Engineer: The target is mitochondrial transcription factor A from Neobatrachia: MVSLLARSVGLLAKSLAGLSCTQATRCSSLPGALSAFQHTTTRWFSKQQLEEGLPKRPLSSFFRFVSEHRPTLAKQYPEAKLTEISKILALEWKGLSEPARKRYVEAANEELSKYKSEVRKYKENLNPLELQLLNEKKKERLVKRKHIRHRRELTILGKPKGARSAYNIYMSENFQETKGISMTEKMKHLQEDWKRLPQSQKQMYVQLAQDDRIRYENEMKAWEEQMLEIGREDLIRLKAKKRLIKDSKVMHEAKSKEQLHKKVVKKQTKPARGGKKADKRKNKE

The starting minibinder is: MSASELIFQLLMALFEYVVEEPTQENLSLFMMAVEDYLDYNDGDDDEIDDFIEKSYDIIDIIM

Folding the sequences together gives this model.
Amino acid sequence: MVSLLARSVGLLAKSLAGLSCTQATRCSSLPGALSAFQHTTTRWFSKQQLEEGLPKRPLSSFFRFVSEHRPTLAKQYPEAKLTEISKILALEWKGLSEPARKRYVEAANEELSKYKSEVRKYKENLNPLELQLLNEKKKERLVKRKHIRHRRELTILGKPKGARSAYNIYMSENFQETKGISMTEKMKHLQEDWKRLPQSQKQMYVQLAQDDRIRYENEMKAWEEQMLEIGREDLIRLKAKKRLIKDSKVMHEAKSKEQLHKKVVKKQTKPARGGKKADKRKNKE
Amino acid sequence: MSASELIFQLLMALFEYVVEEPTQENLSLFMMAVEDYLDYNDGDDDEIDDFIEKSYDIIDIIM
Repeated sequence: MVSLLARSVGLLAKSLAGLSCTQATRCSSLPGALSAFQHTTTRWFSKQQLEEGLPKRPLSSFFRFVSEHRPTLAKQYPEAKLTEISKILALEWKGLSEPARKRYVEAANEELSKYKSEVRKYKENLNPLELQLLNEKKKERLVKRKHIRHRRELTILGKPKGARSAYNIYMSENFQETKGISMTEKMKHLQEDWKRLPQSQKQMYVQLAQDDRIRYENEMKAWEEQMLEIGREDLIRLKAKKRLIKDSKVMHEAKSKEQLHKKVVKKQTKPARGGKKADKRKNKE
Repeated sequence: MSASELIFQLLMALFEYVVEEPTQENLSLFMMAVEDYLDYNDGDDDEIDDFIEKSYDIIDIIM
């Protein structure tokens, strides 16, 4: 949303600058100003041409399914909101059998292969500086996507919500009560309300935040044990790994002391174990 | 309608439904669509990726 508004403002500024050049041309005294203006426009245009030359991404299997079925579903439910239709389609996709889904997966993979071939062709025609620019932007995007996938994975695995600040607890508890037409307005109102909140009332949320840290640590300990059970040691905090090493050493030391105690007891009974043969004769008696 | 426009529209619709009814079912549908999008996209669309990050930030607050 914000980036779309910034793009729109940029396009408008270019349009207004164009009008200025037209008027300056009437005065015939501004060939130099027109040249500088064209230079700026050319830079924008060159960057836009490089990005526009990239092939367009194909639809994935799910989005292909949606593209095919949404018009039919919209006819069946003409009063339904787009959100409701989207949910119905997502549920239908999730419930599709493997053979029914295969058609969409194969079509999507075929288009992905064509897309990769077209990207390779486009990159072969770029000079080294243009290729470097594209690769740098792609590297930044890949890092971001890795973080997005990681967040999704942690959500699926049920990672506990992090320890919340007093402000975040206030936001969470009051979000549903706050009326507003948009998410942004609700959050803005809550932020302003928090700033005006008396210190005594803020102190209540500070105490809740302290309690929440205890909640977080307890839940993380339990969650990390679950991650160890499924073989995901990579998700364990460093301090959890240190705790496991420390606990293992304590257990090993306890076993060593227990074994030493058995040796002492056995040593004390060894003359009686010389009577071990006598004990056998006694038991046979 | 372009592929990017369709993808963005559908992700926004599923996210809006999570905000309206913050259930695990609605969240799982949104996350399924995000995963599917990520599997077929090499990162040529910063706007959609920015939206997804913002969506998870809001989900962390309301859920």

Analyst: All structures and binding changes here are computed, not measured.

Engineer: Does p.Glu25Arg/p.Asn41Thr reduce the binder's affinity for the target?

Analyst: Yes, predicted affinity decreases, so the starting design remains the current lead. In helix 2, Arg25 brings a positive charge near target Lys87, a possible source of repulsion. In the following loop, Thr41 keeps hydrogen bonding to target Arg145 but loses asparagine's hydrogen bond to Arg57. Either could contribute.

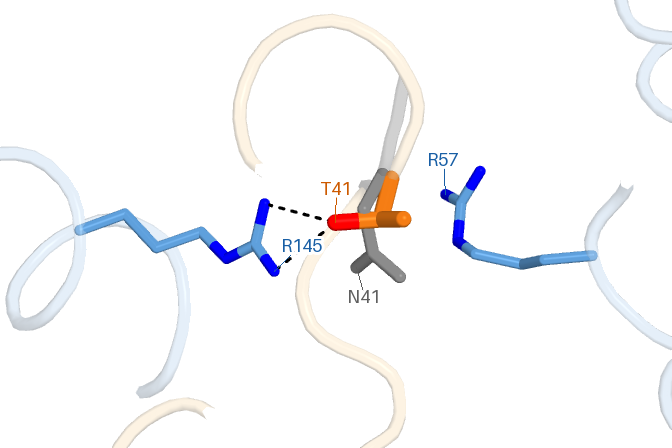
Binder p.Asn41Thr beside target Arg57 and Arg145, with the old side chain gray, the new one orange and target residues blue. Dashes in these pictures mark polar contacts in a single prediction; a bond that most other predictions lack is treated as absent in the text.

Engineer: Is p.Val34Phe/p.Asp49Trp a gain-of-affinity pair?

Analyst: No, it reduces modelled affinity. Both aromatic rings, in helices 2 and 3, reach target Ile148. However, Asp49's salt bridge to target Arg145 goes, as do binder Tyr37's contacts with that arginine. The added bulk may disturb this patch.

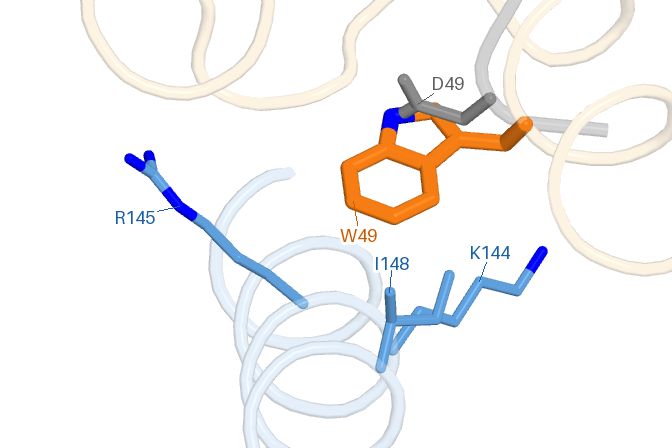
Binder p.Asp49Trp with target Lys144, Arg145 and Ile148.

Engineer: What is the expected affinity change for p.Ala33Ser/p.Met63Ile?

Analyst: A predicted decrease. Ser33 rests against target Phe62 as alanine does, and the binder's last residue only grazes target Lys161 either way. A hydroxyl may suit that aromatic neighbor poorly, and binder Asp36 loses its hydrogen bond to Phe62's backbone, but the cause is uncertain.

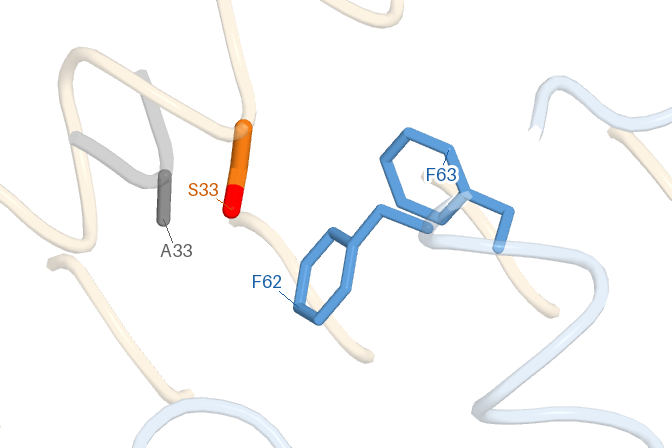
Binder p.Ala33Ser with target Phe62 and Phe63.

Engineer: True or false: p.Glu35Gln/p.Asp46Glu strengthens binding.

Analyst: False; computed binding is essentially unchanged, and the current lead stays. Gln35 swaps a salt bridge to target Arg152 for a hydrogen bond, while Glu46 loses aspartate's bridge to target Arg141. Neither charge pair appears essential.

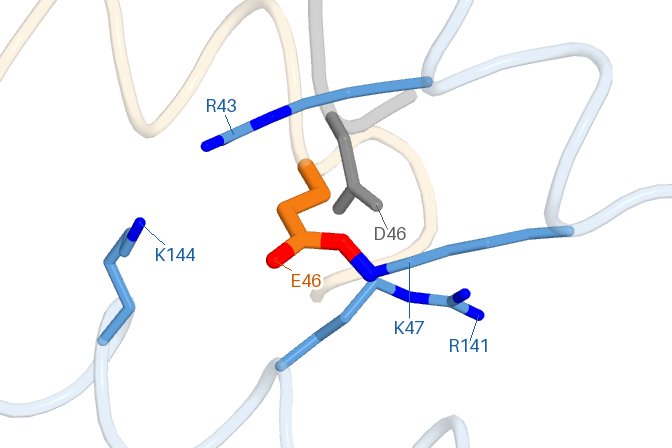
Binder p.Asp46Glu with target Arg43, Lys47, Arg141 and Lys144.

Engineer: Does p.Ala13Asn/p.Asn26Gln reduce affinity?

Analyst: Yes, predicted affinity falls sharply. In helix 1, Asn13 keeps alanine's contact with target Thr83 and adds Leu82, putting a polar amide against a hydrophobic side chain. In helix 2, the longer Gln26 loses asparagine's hydrogen bond to target Lys87 and finds no stable partner. This mutant cannot separate the two effects.

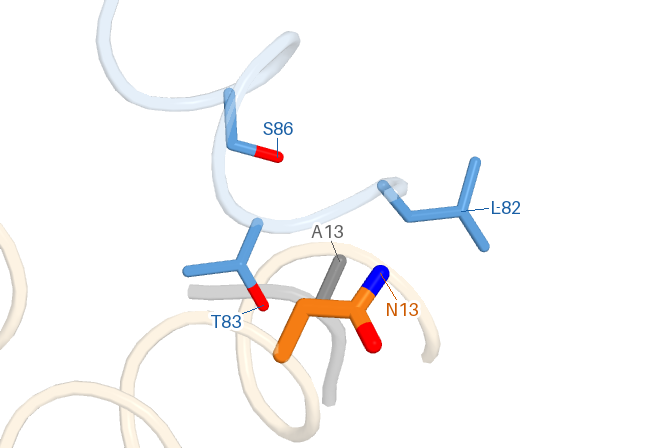
Binder p.Ala13Asn with target Leu82, Thr83 and Ser86.

Engineer: Is p.Asp57Glu/p.Asp60Asn a gain-of-affinity pair?

Analyst: No, modelled affinity is about the same, so neither is kept. Both helix 3 aspartates form salt bridges with target Arg151. Glu57 preserves its bridge and neutral Asn60 does not, suggesting that one acid there may suffice.

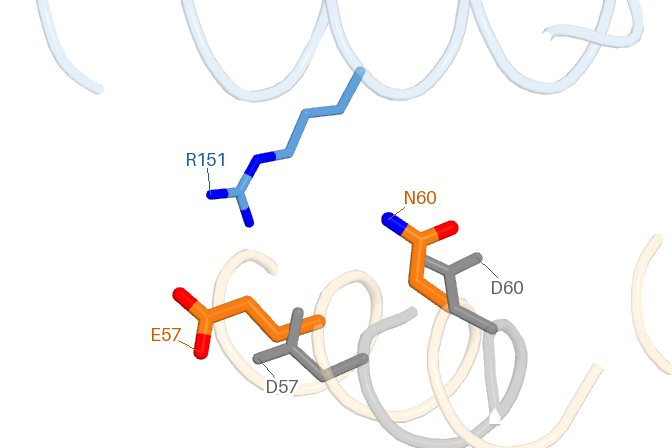
Binder p.Asp60Asn/p.Asp57Glu with target Arg151.

Engineer: What affinity change is expected for p.Glu16Met/p.Asp50Leu?

Analyst: None to speak of in the prediction, so the current lead stands. Met16 retains the contact with target Thr83 and adds target Leu11 and Leu12. Leu50 trades a salt bridge to target Lys144 for contacts with Thr40 and Arg43. New hydrophobic contacts toward the target's N-terminus may merely offset the losses.

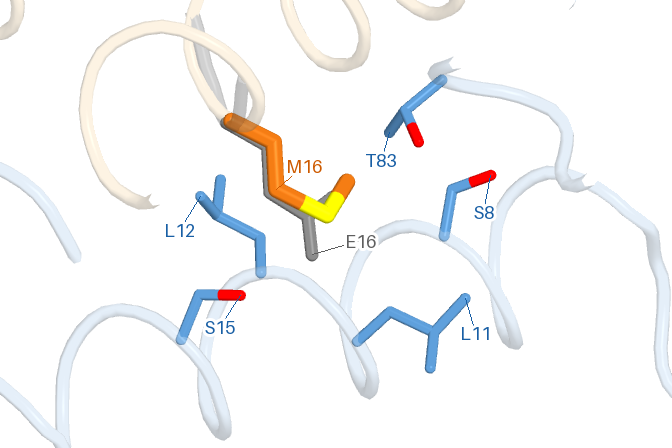
Binder p.Glu16Met, with the old binder laid onto the new pose, near target Ser8, Leu11, Leu12, Ser15 and Thr83.

Engineer: True or false: p.Leu29Tyr/p.Gly43Lys strengthens binding.

Analyst: False; computed binding gets weaker. Tyr29 keeps leucine's contacts with target Lys87, Ala90 and Leu91 and adds Lys94. Lys43 gains hydrogen bonds to target Leu54 and Tyr115, but its neighbor Asp44 loses a salt bridge to target Arg57. Replacing a flexible loop glycine with a positive residue near several target arginines may be costly.

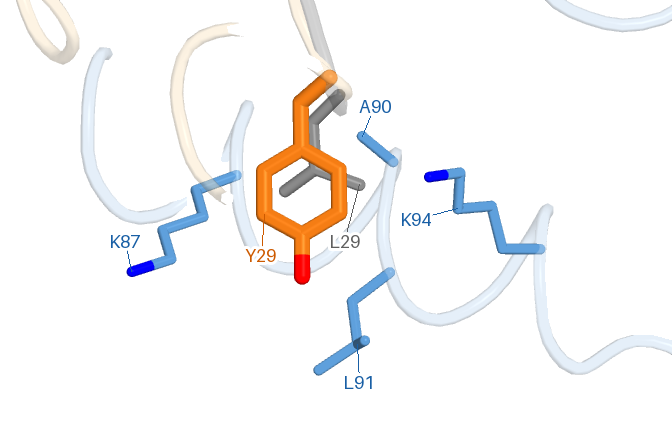
Binder p.Leu29Tyr with target Lys87, Ala90, Leu91 and Lys94.

Engineer: Does p.Ala13Gly/p.Glu47Val reduce affinity?

Analyst: No, predicted affinity seems steady, and the current lead is retained. Gly13 gives up most of alanine's contact with target Thr83. Val47 exchanges a salt bridge to target Arg7 for contacts with target Trp44 and Lys47. Binder Asp36 again loses its backbone partner at Phe62, so that loss need not signal a weaker design.

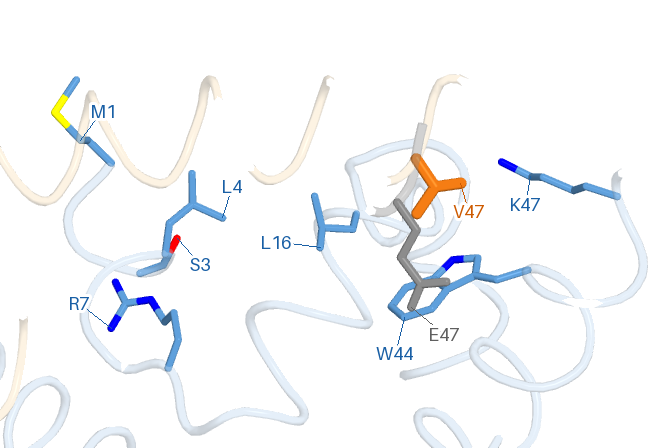
Binder p.Glu47Val with target Met1, Ser3, Leu4, Arg7, Leu16, Trp44 and Lys47.

Engineer: Is p.Leu14His/p.Met32Thr a gain-of-affinity pair?

Analyst: No, it lowers modelled affinity. Leu14 lies against target Ser86 and Ala90, while Met32 spans target Phe62, Ala90, Trp93 and Lys94. The more polar His14 only brushes Ser86, and the short Thr32 holds no lasting contact. Together they probably leave this largely hydrophobic patch underfilled.

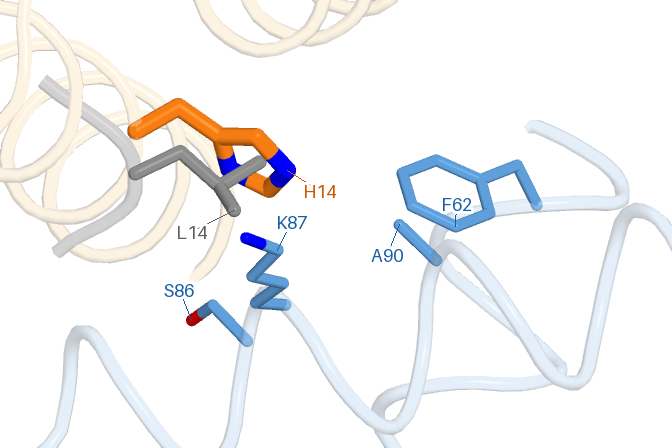
Binder p.Leu14His with target Phe62, Ser86, Lys87 and Ala90.

Engineer: What is the expected affinity change for p.Glu25Arg/p.Asp57Glu?

Analyst: A computed decrease. Arg25, like the glutamate, only skims target Leu91, and this time Glu57 fails to bridge to target Arg151. Both mutants carrying Arg25 fare worse, whereas Glu57 is tolerated in another pairing. That casts suspicion on the charge reversal without isolating it.

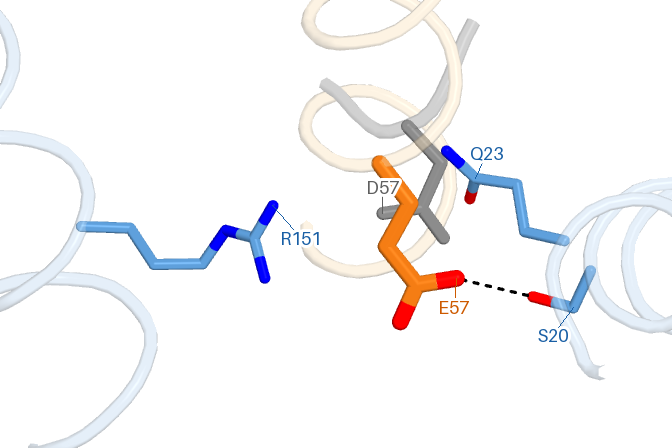
Binder p.Asp57Glu with target Ser20, Gln23 and Arg151.

Engineer: True or false: p.Gln9His/p.Ile61Leu strengthens binding.

Analyst: False; binding is predicted to weaken. In helix 1, His9 loses glutamine's hydrogen bond to target Arg70 and its contact with Leu82. Near the end of helix 3, Leu61 engages target Asn168, Met171 and Ser172, making closer contact than isoleucine does. That gain apparently fails to compensate.

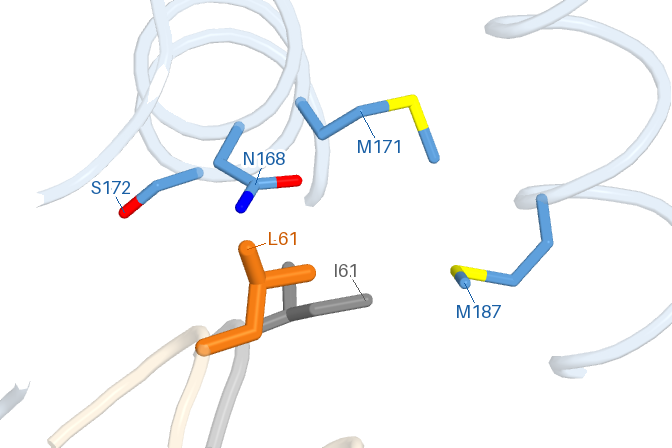
Binder p.Ile61Leu with target Asn168, Met171, Ser172 and Met187.

Engineer: Does p.Tyr17Asp/p.Asp49Pro reduce affinity?

Analyst: No, predicted affinity increases, and this mutant becomes the current lead. Asp17 keeps tyrosine's contact with target Thr83 but not Lys87, although its negative charge may suit that basic neighborhood. Pro49 gives up the salt bridge to target Arg145 and sits against Lys144, while binder Leu38 gains target Ile148. Trp49 also loses that bridge, so side-chain size or backbone shape may matter more here than charge. Neither replacement can take sole credit.

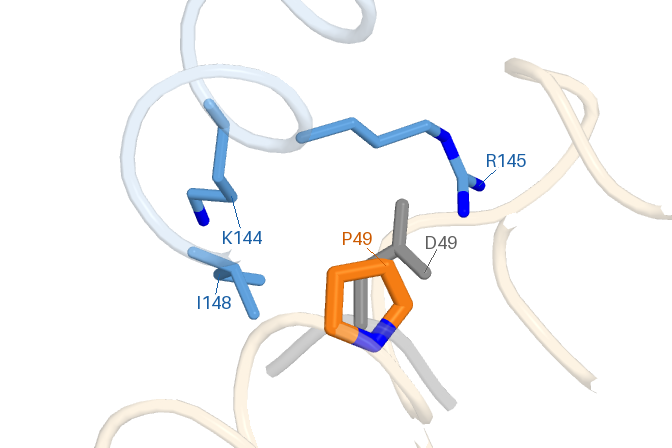
Binder p.Asp49Pro with target Lys144, Arg145 and Ile148.

Engineer: On that background, is p.Glu16Lys/p.Tyr37Lys a gain-of-affinity pair?

Analyst: No, modelled affinity drops. Lys16 still touches target Thr83 and adds Leu12. Lys37 keeps the contact with target Phe63 but loses tyrosine's hydrogen bond and packing with Arg145, and brings its charge close to Arg57. Two more positive charges probably suit this basic target poorly.

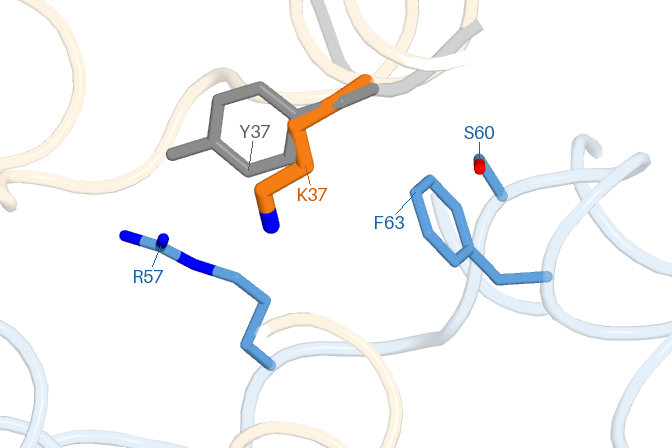
Binder p.Tyr37Lys, with the old binder laid onto the new pose, near target Arg57, Ser60 and Phe63.

Engineer: What affinity change is expected for p.Ala13Pro/p.Asp17Ser?

Analyst: A predicted increase, making this the current lead. Pro13 nestles against target Leu82 and Ser86 instead of Thr83, and Ser17 largely lets go of Thr83. Helix 1 seems to reseat, with binder Met1 replacing Ala3 and Leu6 against target Leu59. Proline's nonpolar ring may suit Leu82 better than asparagine's amide, though its effect is not separated from serine's.

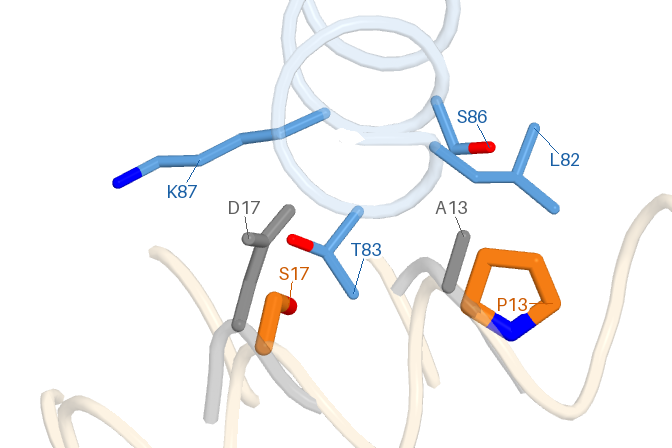
Binder p.Ala13Pro/p.Asp17Ser with target Leu82, Thr83, Ser86 and Lys87.

Engineer: Which design is best overall?

Analyst: That one, carrying p.Ala13Pro/p.Tyr17Ser/p.Asp49Pro relative to the start. It is predicted to bind far better than the starting design, with a confidently modelled interface.

Its sequence is: MSASELIFQLLMPLFESVVEEPTQENLSLFMMAVEDYLDYNDGDDDEIPDFIEKSYDIIDIIM

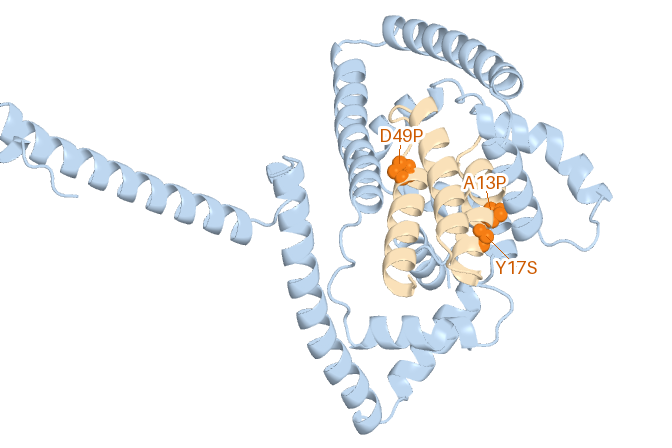
The final complex, with the target pale blue, the binder pale orange and side chains that differ from the start as orange spheres.

Engineer: What does this target want from a binder?

Analyst: The predictions favor a hydrophobic center, with binder Leu10, Leu14, Leu29, Met32 and Ala33 covering target Phe62, Phe63, Val66, Ala90, Leu91 and Trp93. Polar residues anchor its edges: binder Gln9 at target Arg70, Asn26 at Lys87, Asp36 at Ser60 and Ser61, Tyr40 at Asn109 and Asn41 at Arg145. Acids in helix 2, the following loop and helix 3 complement the target's arginines and lysines, though several individual salt bridges look dispensable.

They also favor proline at binder positions 13 and 49, alongside a small polar residue at 17. They disfavor new positive charges near target Arg57 or Lys87, polar replacements in the hydrophobic center and added aromatic bulk beside target Ile148. Because every mutant pairs two replacements, these preferences remain inferences.